The target is a MOSC domain-containing protein from Sphingomonadales, possibly a single domain of it, and the starting design is an antibody Fv. Every structure and outcome here is a computational prediction, untested by experiment.

Target: MEATVIALASDAIHRVSKIRRDSLRLIAGLGVEADAHAGLTMQHRSRWVKQRTVPNLRQVHLIHGELFEDLAGKGFDVAPAVMGENVTTRGIDLLNLSQGARLRLGGALIEITGLRNPCFKLNQIAPGLMEAVLEKGPGKTLNRKAGIMAIVIESGEVAVGDSITLESTPAIRVPLKPV

Starting design: VH: QVQLTESGPGLVAPSQSLSITCTVSGFSLTKWQVHWVRQPPGKGLEWLVVILADGSTTYNSALKSRLSISKDNSKSQVFLKMNSLQTDDTAMYYCARLSPDRYWGQGTTLTVSS VL: DIELTQSPATLSVTPGDSVSLSCRASQSVNILLHWYQQKSHESPRLLIKYATERVSGIPSRFSGSGSGTDFTLSINSVETEDFGMYFCQQSFIQPVTFGGGTKLEIK

The predicted pose of the binder on its target:
Amino acid sequence: MEATVIALASDAIHRVSKIRRDSLRLIAGLGVEADAHAGLTMQHRSRWVKQRTVPNLRQVHLIHGELFEDLAGKGFDVAPAVMGENVTTRGIDLLNLSQGARLRLGGALIEITGLRNPCFKLNQIAPGLMEAVLEKGPGKTLNRKAGIMAIVIESGEVAVGDSITLESTPAIRVPLKPV
Amino acid sequence: QVQLTESGPGLVAPSQSLSITCTVSGFSLTKWQVHWVRQPPGKGLEWLVVILADGSTTYNSALKSRLSISKDNSKSQVFLKMNSLQTDDTAMYYCARLSPDRYWGQGTTLTVSS
Amino acid sequence: DIELTQSPATLSVTPGDSVSLSCRASQSVNILLHWYQQKSHESPRLLIKYATERVSGIPSRFSGSGSGTDFTLSINSVETEDFGMYFCQQSFIQPVTFGGGTKLEIK
């Protein structure tokens, strides 16, 4: 199966789920046009750090659509855009991409920055959902399964059904970490 | 093509037990849940039970003492059993996959009558 | 368990009328609310999933709105084939529950 975009979503307001769209405009350096999370910078929200501005490494959120089938088997009814992702994919192993890998999504180019760190608001979608996308690994490690984050390198339009191609990846793979 | 097909006895006497089978195709029971839902004639839909991919189950609490569900992953079959049937158990019985997409079988009619 | 209350129980209309059917949940179900049509002797037919998303093949005269506890199915310009029962269903938490239904009938 070739890698494809199976769903797209954006929302002008900050909320857990997003509104499904037939297409999105990605803007280099900013993210998804008219999305509440678009911007060059973002606020650090840790209670141990006073409010400060950092580069926005979370311009585009992607989830592999195969996750929803796994969640359905565990009794969770979750569909594309419900967990707040902008792009839902099929046929590409997003969680195993290297930090710094670049994907072509239709007319746009993005660069992978890290893992989406699941938050408590996922449990507003369904009780226990945050825990279902945070699996314990060996020792104290956590396997974060709620997708990946990226920045926009080249502006362009993305439509449902567009191909996804891995255009470049670092010579030495860098495993994804929460960003 | 996702498909669910129910088969059952059709007519059963009161106090007997129901056993109906849902045969699925187009998906694996090791990855997907299956629900049972019934509908008495002229009435609404009543959810009965779900069996999850790992085999864990949740039952309708009002019917829990009379219901059991099991499956055979290799045969792609889900089995519903209901004990101590009464005439008000007369209904159409559906199996369904209810997330993320919704697929319903055509249903099988159970009549509980002497 | 989450109780879904549908109103009205019966809605009598003339073809060409526009109608709204209500479904109210006893607690928030976010957008995990779905609408079915059921005609006599048929399996339920999914119309709207996740509150607002019309299923492929469903006529555009059907639309859904709402979130949280209050949901609406709208039918613009009812056609003769639309008469039948309409159910809402929540998938927010097990057990899955259904509303009691609204009967759409010809006046």

Numbering runs sequentially along each chain. The Fv sits across a target helix and the loop that follows it. Heavy Trp32, Leu52 and Ala53 cover the stretch from target Glu69 to Gly75. Target Asp77 forms a salt bridge with heavy Arg102 and hydrogen bonds with light His34, Tyr50 and Ser91. Light Leu32, Phe92 and Ile93 lie along target Ile125 to Pro127, and light Glu53 pairs with target Arg20.

## Variant 1: heavy Arg102Tyr

Swapping in heavy Arg102Tyr is predicted to leave the Fv a much weaker binder. The CDR-H3 arginine forms a salt bridge with target Asp77, whereas the tyrosine variant cannot be placed reliably on the target. A rigid ring may be a poor substitute for a flexible polar side chain here. The starting design remains the current lead.

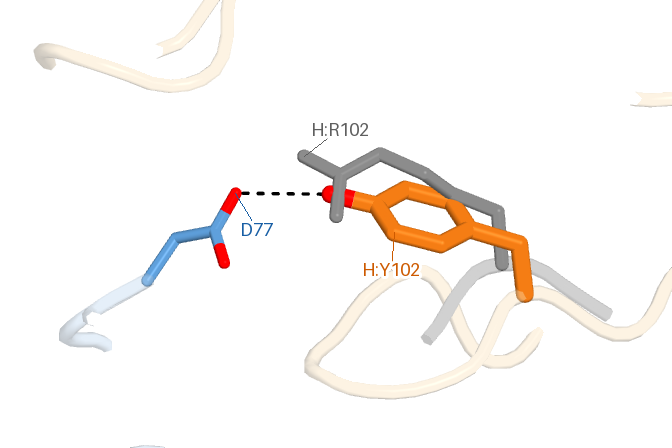
Heavy Arg102Tyr with target Asp77, showing the old side chain in gray, the new one in orange and the target in blue. Throughout, dashed lines are the polar contacts of just the one model drawn; the discussion ignores those that don't recur across predictions.

## Variant 2: heavy Pro100Phe

Heavy Pro100Phe is annotated as affinity-enhancing in the prediction. This CDR-H3 proline only grazes target Ala72, Asp77 and Val78. Phenylalanine rests against target Phe68 and Ala79, and its backbone hydrogen bonds to target Asp77, although light Leu32 loses touch with target Ile125.

The gain plausibly comes from covering a hydrophobic patch and from the backbone NH that proline lacks. This variant becomes the current lead.

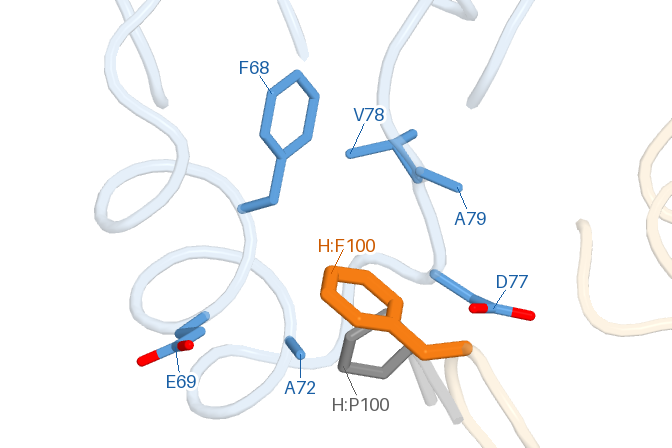
Heavy Pro100Phe with target Phe68, Glu69, Ala72, Asp77, Val78 and Ala79.

## Variant 3: light Phe92Glu

Light Phe92Glu versus the current lead, in predicted binding: a large advantage to the lead. The CDR-L3 phenylalanine lies along target Gln124, Ile125, Ala126 and Pro127. With glutamate, no dependable binding arrangement emerges. A carboxylate would probably find little on this mostly nonpolar stretch to repay the loss of its surrounding water. Phenylalanine stays.

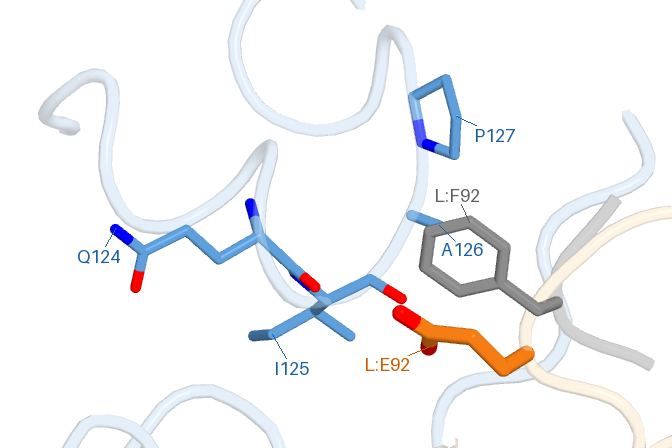
Light Phe92Glu with target Gln124, Ile125, Ala126 and Pro127.

## Variant 4: light Phe92Ser

Light Phe92Ser seems to enhance predicted affinity. Serine trades the ring's broad contact for a hydrogen bond to the backbone of target Ile125. Light Leu32 regains its contact with that isoleucine, and light Gln94 now hydrogen bonds to the backbone of target Gly75. A small, neutral side chain may let the light chain settle more favorably. The mutation joins heavy Phe100 in the current lead.

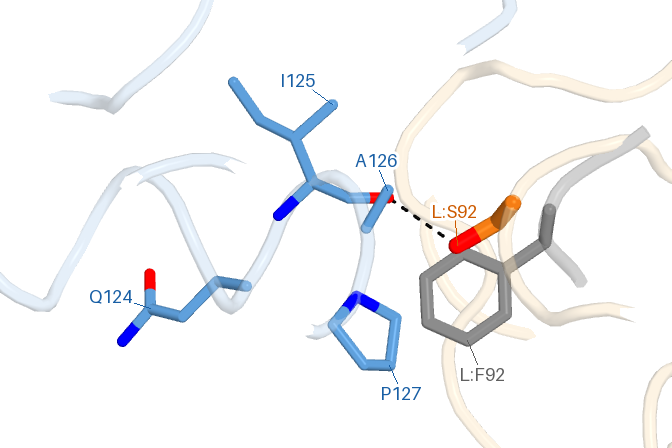
Light Phe92Ser with target Gln124, Ile125, Ala126 and Pro127.

## Variant 5: light Ile31Phe

With light Ile31Phe, the Fv is predicted to be a poorer binder than the current lead. Both residues touch target Ser17 from CDR-L1, so the contacts do not explain the drop. The ring may simply add bulk without finding a new partner. The mutation is dropped.

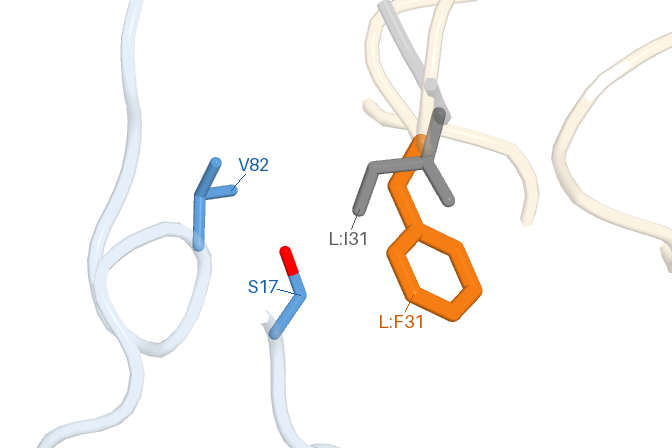
Light Ile31Phe with target Ser17 and Val82.

## Variant 6: light Ser92His

Swapping in light Ser92His is expected to make the Fv a far weaker binder. Histidine keeps the hydrogen bond to the target Ile125 backbone and also leans against that residue. The losses lie elsewhere: heavy Leu52 leaves target Lys74, and the hydrogen bonds from light His34 to target Asp77 and from light Gln94 to target Gly75 disappear.

Accommodating the polar ring may shift the Fv enough to cost more than the local contact returns. Serine stays.

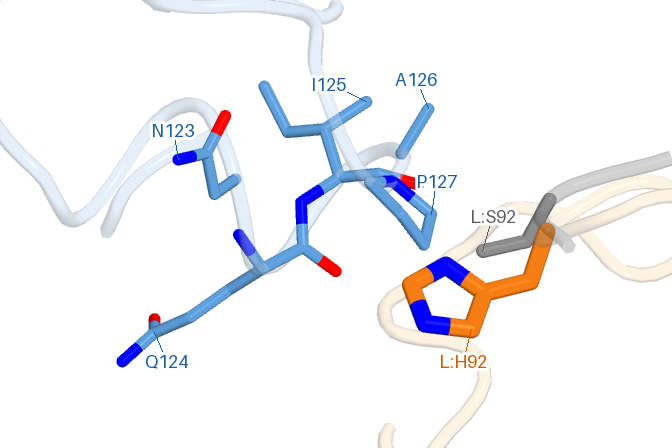
Light Ser92His with target Asn123 through Pro127.

## Variant 7: light Leu32Val

The predicted annotation for light Leu32Val is affinity-neutral. Leucine in CDR-L1 touches target Ile125, while the shorter valine touches target Asp77 instead. The backbone hydrogen bond from heavy Phe100 to target Asp77 is also lost, which suggests that it is dispensable. Either aliphatic residue appears to suit this spot, and the current lead keeps leucine.

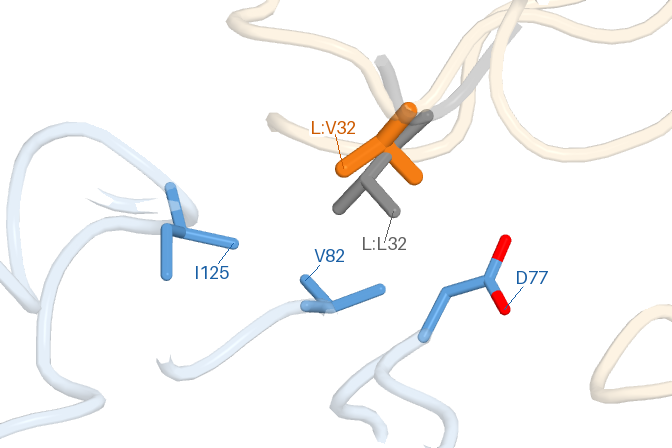
Light Leu32Val with target Asp77, Val82 and Ile125.

## Variant 8: heavy Leu52Asp

Heavy Leu52Asp versus the current lead, in computed binding: a tie. The CDR-H2 leucine rests against target Lys74. Aspartate only brushes target Gly73 and Lys74, and forms no salt bridge despite the opposite charge.

Heavy Gln33 exchanges a hydrogen bond to the target Ala72 backbone for contact with target Gly75, and heavy Phe100 reaches target Ala72. These small changes may offset one another. The mutation is not kept.

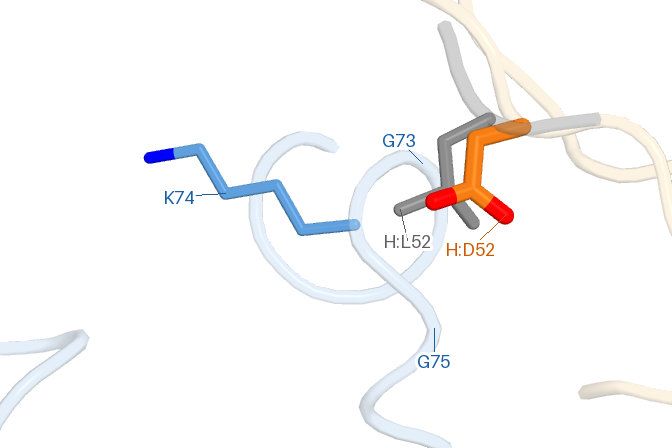
Heavy Leu52Asp with target Gly73, Lys74 and Gly75.

## Variant 9: heavy Phe100Ile + light Ile31Val + light Ser91Gly

Heavy Phe100Ile + light Ile31Val + light Ser91Gly appears to raise predicted affinity. Heavy Ile100 retains contact with target Phe68 and Ala79 and adds target Glu69, but lacks the backbone hydrogen bond to target Asp77. Light Val31 keeps target Ser17 and adds target Val82. Light Gly91 gives up serine's hydrogen bond to target Asp77 and scarcely meets that residue.

Elsewhere, heavy Ser99 gains a hydrogen bond to the target Phe76 backbone, heavy Leu52 meets target Gly75, and light Leu32 meets target Asp77. Light Gln94 loses its bond to target Gly75.

All three side chains shrink, which may permit a closer fit, but no single mutation can be credited. They enter the current lead together.

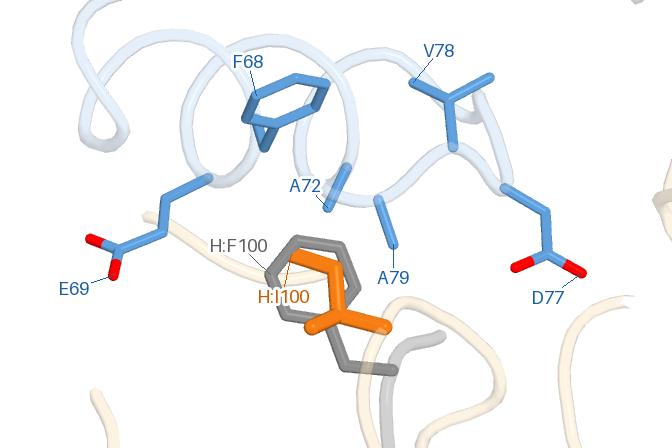
Heavy Phe100Ile with target Phe68, Glu69, Ala72, Asp77, Val78 and Ala79.

## Variant 10: heavy Ala53Leu

Heavy Ala53Leu gives a binder predicted to be on par with the current lead. Both CDR-H2 residues touch target Gly73 and share a backbone-to-backbone hydrogen bond with it. Leucine also reaches target Lys74, to no evident benefit. The useful interaction here probably belongs to the main chain. Alanine stays.

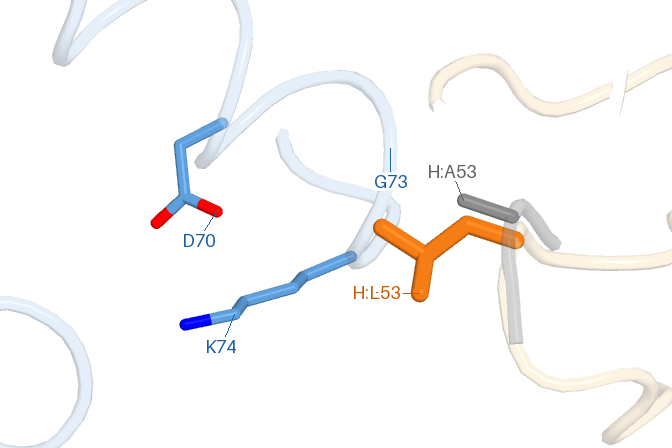
Heavy Ala53Leu with target Asp70, Gly73 and Lys74.

## Variant 11: light Leu32Arg

Swapping in light Leu32Arg leaves the Fv a much weaker binder in the prediction. Leucine now sits among target Asp77, Val82 and Ile125. Arginine loses the valine contact and hydrogen bonds to the target Ile125 backbone, but touches target Asp77 without forming a salt bridge. Its neighbors also let go: light Asn30 of target Ile125, and light Val31 of target Ser17 and Val82.

Since valine is tolerated here, the likely problem is a long, charged side chain disturbing CDR-L1 in a partly hydrophobic space. The current lead is unchanged.

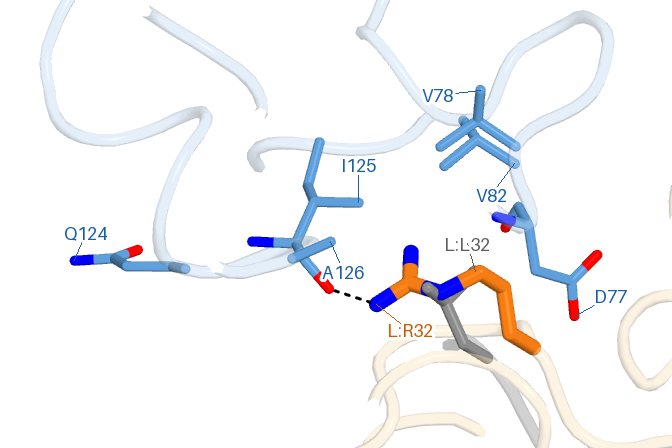
Light Leu32Arg with target Asp77, Val78, Val82, Gln124, Ile125 and Ala126.

## Variant 12: heavy Arg102Gln

Heavy Arg102Gln is annotated as neutral for predicted affinity. The salt bridge to target Asp77 becomes a hydrogen bond, and heavy Ile100 loses contact with target Glu69. Although tyrosine was tested in an earlier background, the two results suggest that a flexible hydrogen bond donor matters more here than positive charge. Arginine is retained.

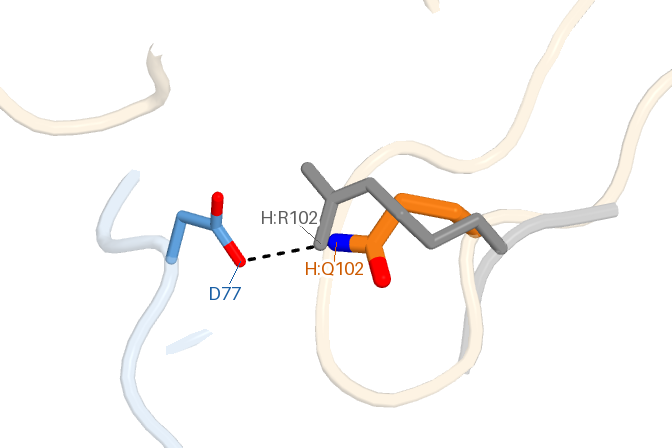
Heavy Arg102Gln with target Asp77.

## Variant 13: light Ser92Met

Light Ser92Met versus the current lead, in modelled binding: about even. Methionine replaces the hydrogen bond to the target Ile125 backbone with nonpolar contact along target Ile125, Ala126 and Pro127. Light Leu32 loses touch with target Asp77.

Size alone therefore cannot explain this position. A flexible, uncharged chain seems to fit where rings and a carboxylate fare worse. The current lead keeps serine.

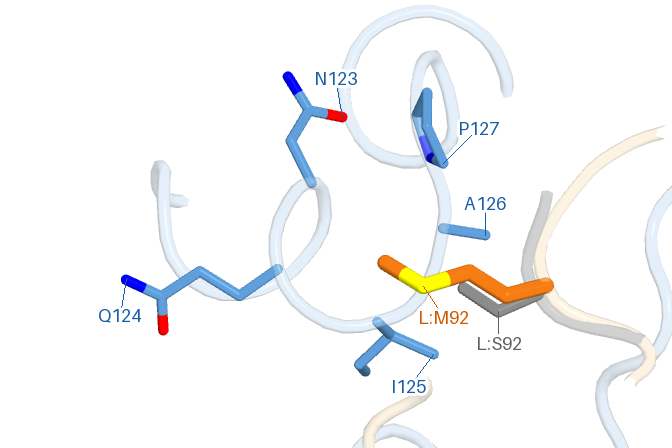
Light Ser92Met with target Asn123 through Pro127.

## Variant 14: light Glu53Leu

Light Glu53Leu seems to leave predicted affinity intact. The CDR-L2 glutamate both lies against target Arg20 and forms a salt bridge with it, while leucine keeps only the close contact. The charge pair apparently adds little, perhaps because water competes for it. Glutamate stays.

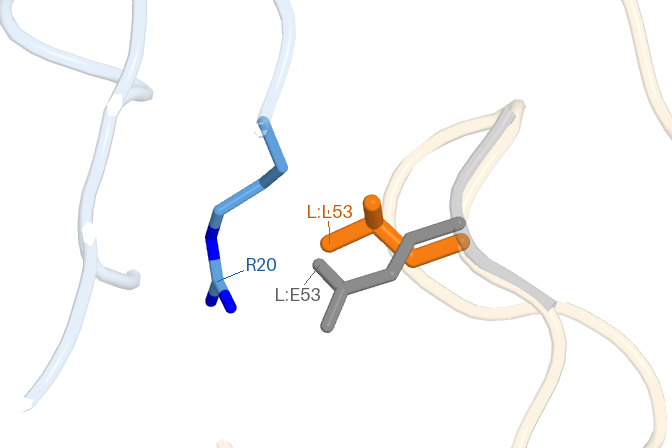
Light Glu53Leu with target Arg20.

## Final design

The best design is variant 9, which differs from the start by heavy Pro100Ile + light Ile31Val + light Ser91Gly + light Phe92Ser. It is predicted to bind far better than the starting design, and its interface is modelled with confidence.

Final sequence: VH: QVQLTESGPGLVAPSQSLSITCTVSGFSLTKWQVHWVRQPPGKGLEWLVVILADGSTTYNSALKSRLSISKDNSKSQVFLKMNSLQTDDTAMYYCARLSIDRYWGQGTTLTVSS VL: DIELTQSPATLSVTPGDSVSLSCRASQSVNVLLHWYQQKSHESPRLLIKYATERVSGIPSRFSGSGSGTDFTLSINSVETEDFGMYFCQQGSIQPVTFGGGTKLEIK

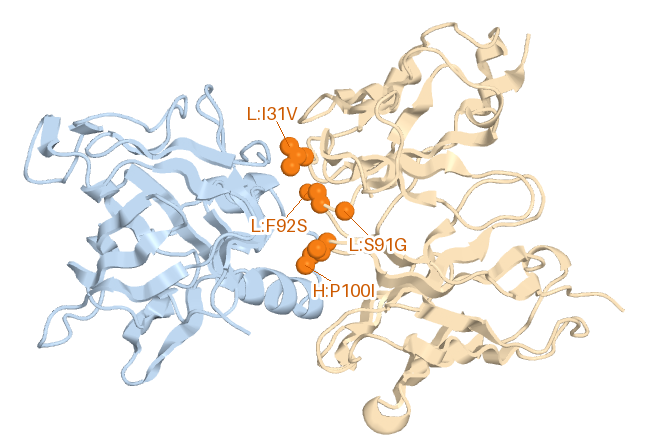
The final complex, with the target in pale blue, the binder in pale orange and the side chains that differ from the start as orange spheres.

## What this target wants

The predictions favor surrounding target Asp77 with hydrogen bond donors: light His34, light Tyr50, and arginine or glutamine at heavy 102. Beside it, they favor a hydrophobic residue at heavy 100 over target Phe68 and Ala79, and compact aliphatic residues at light 31 and 32 near target Val82 and Ile125. Light 92 does best with serine bonding to the target backbone or methionine lying along it. Glycine at light 91 is supported only as part of a combination.

Heavy Trp32, Gln33 and Ser99 hold the target helix and adjoining loop in the final model, though none is varied. Heavy 52, heavy 53 and light 53 each tolerate the substitution tried, without gain.

The predictions disfavor tyrosine at heavy 102, phenylalanine at light 31, arginine at light 32, and glutamate or histidine at light 92, where phenylalanine also trails serine. An added local contact is a poor bargain when the rest of the interface loosens to make room for it.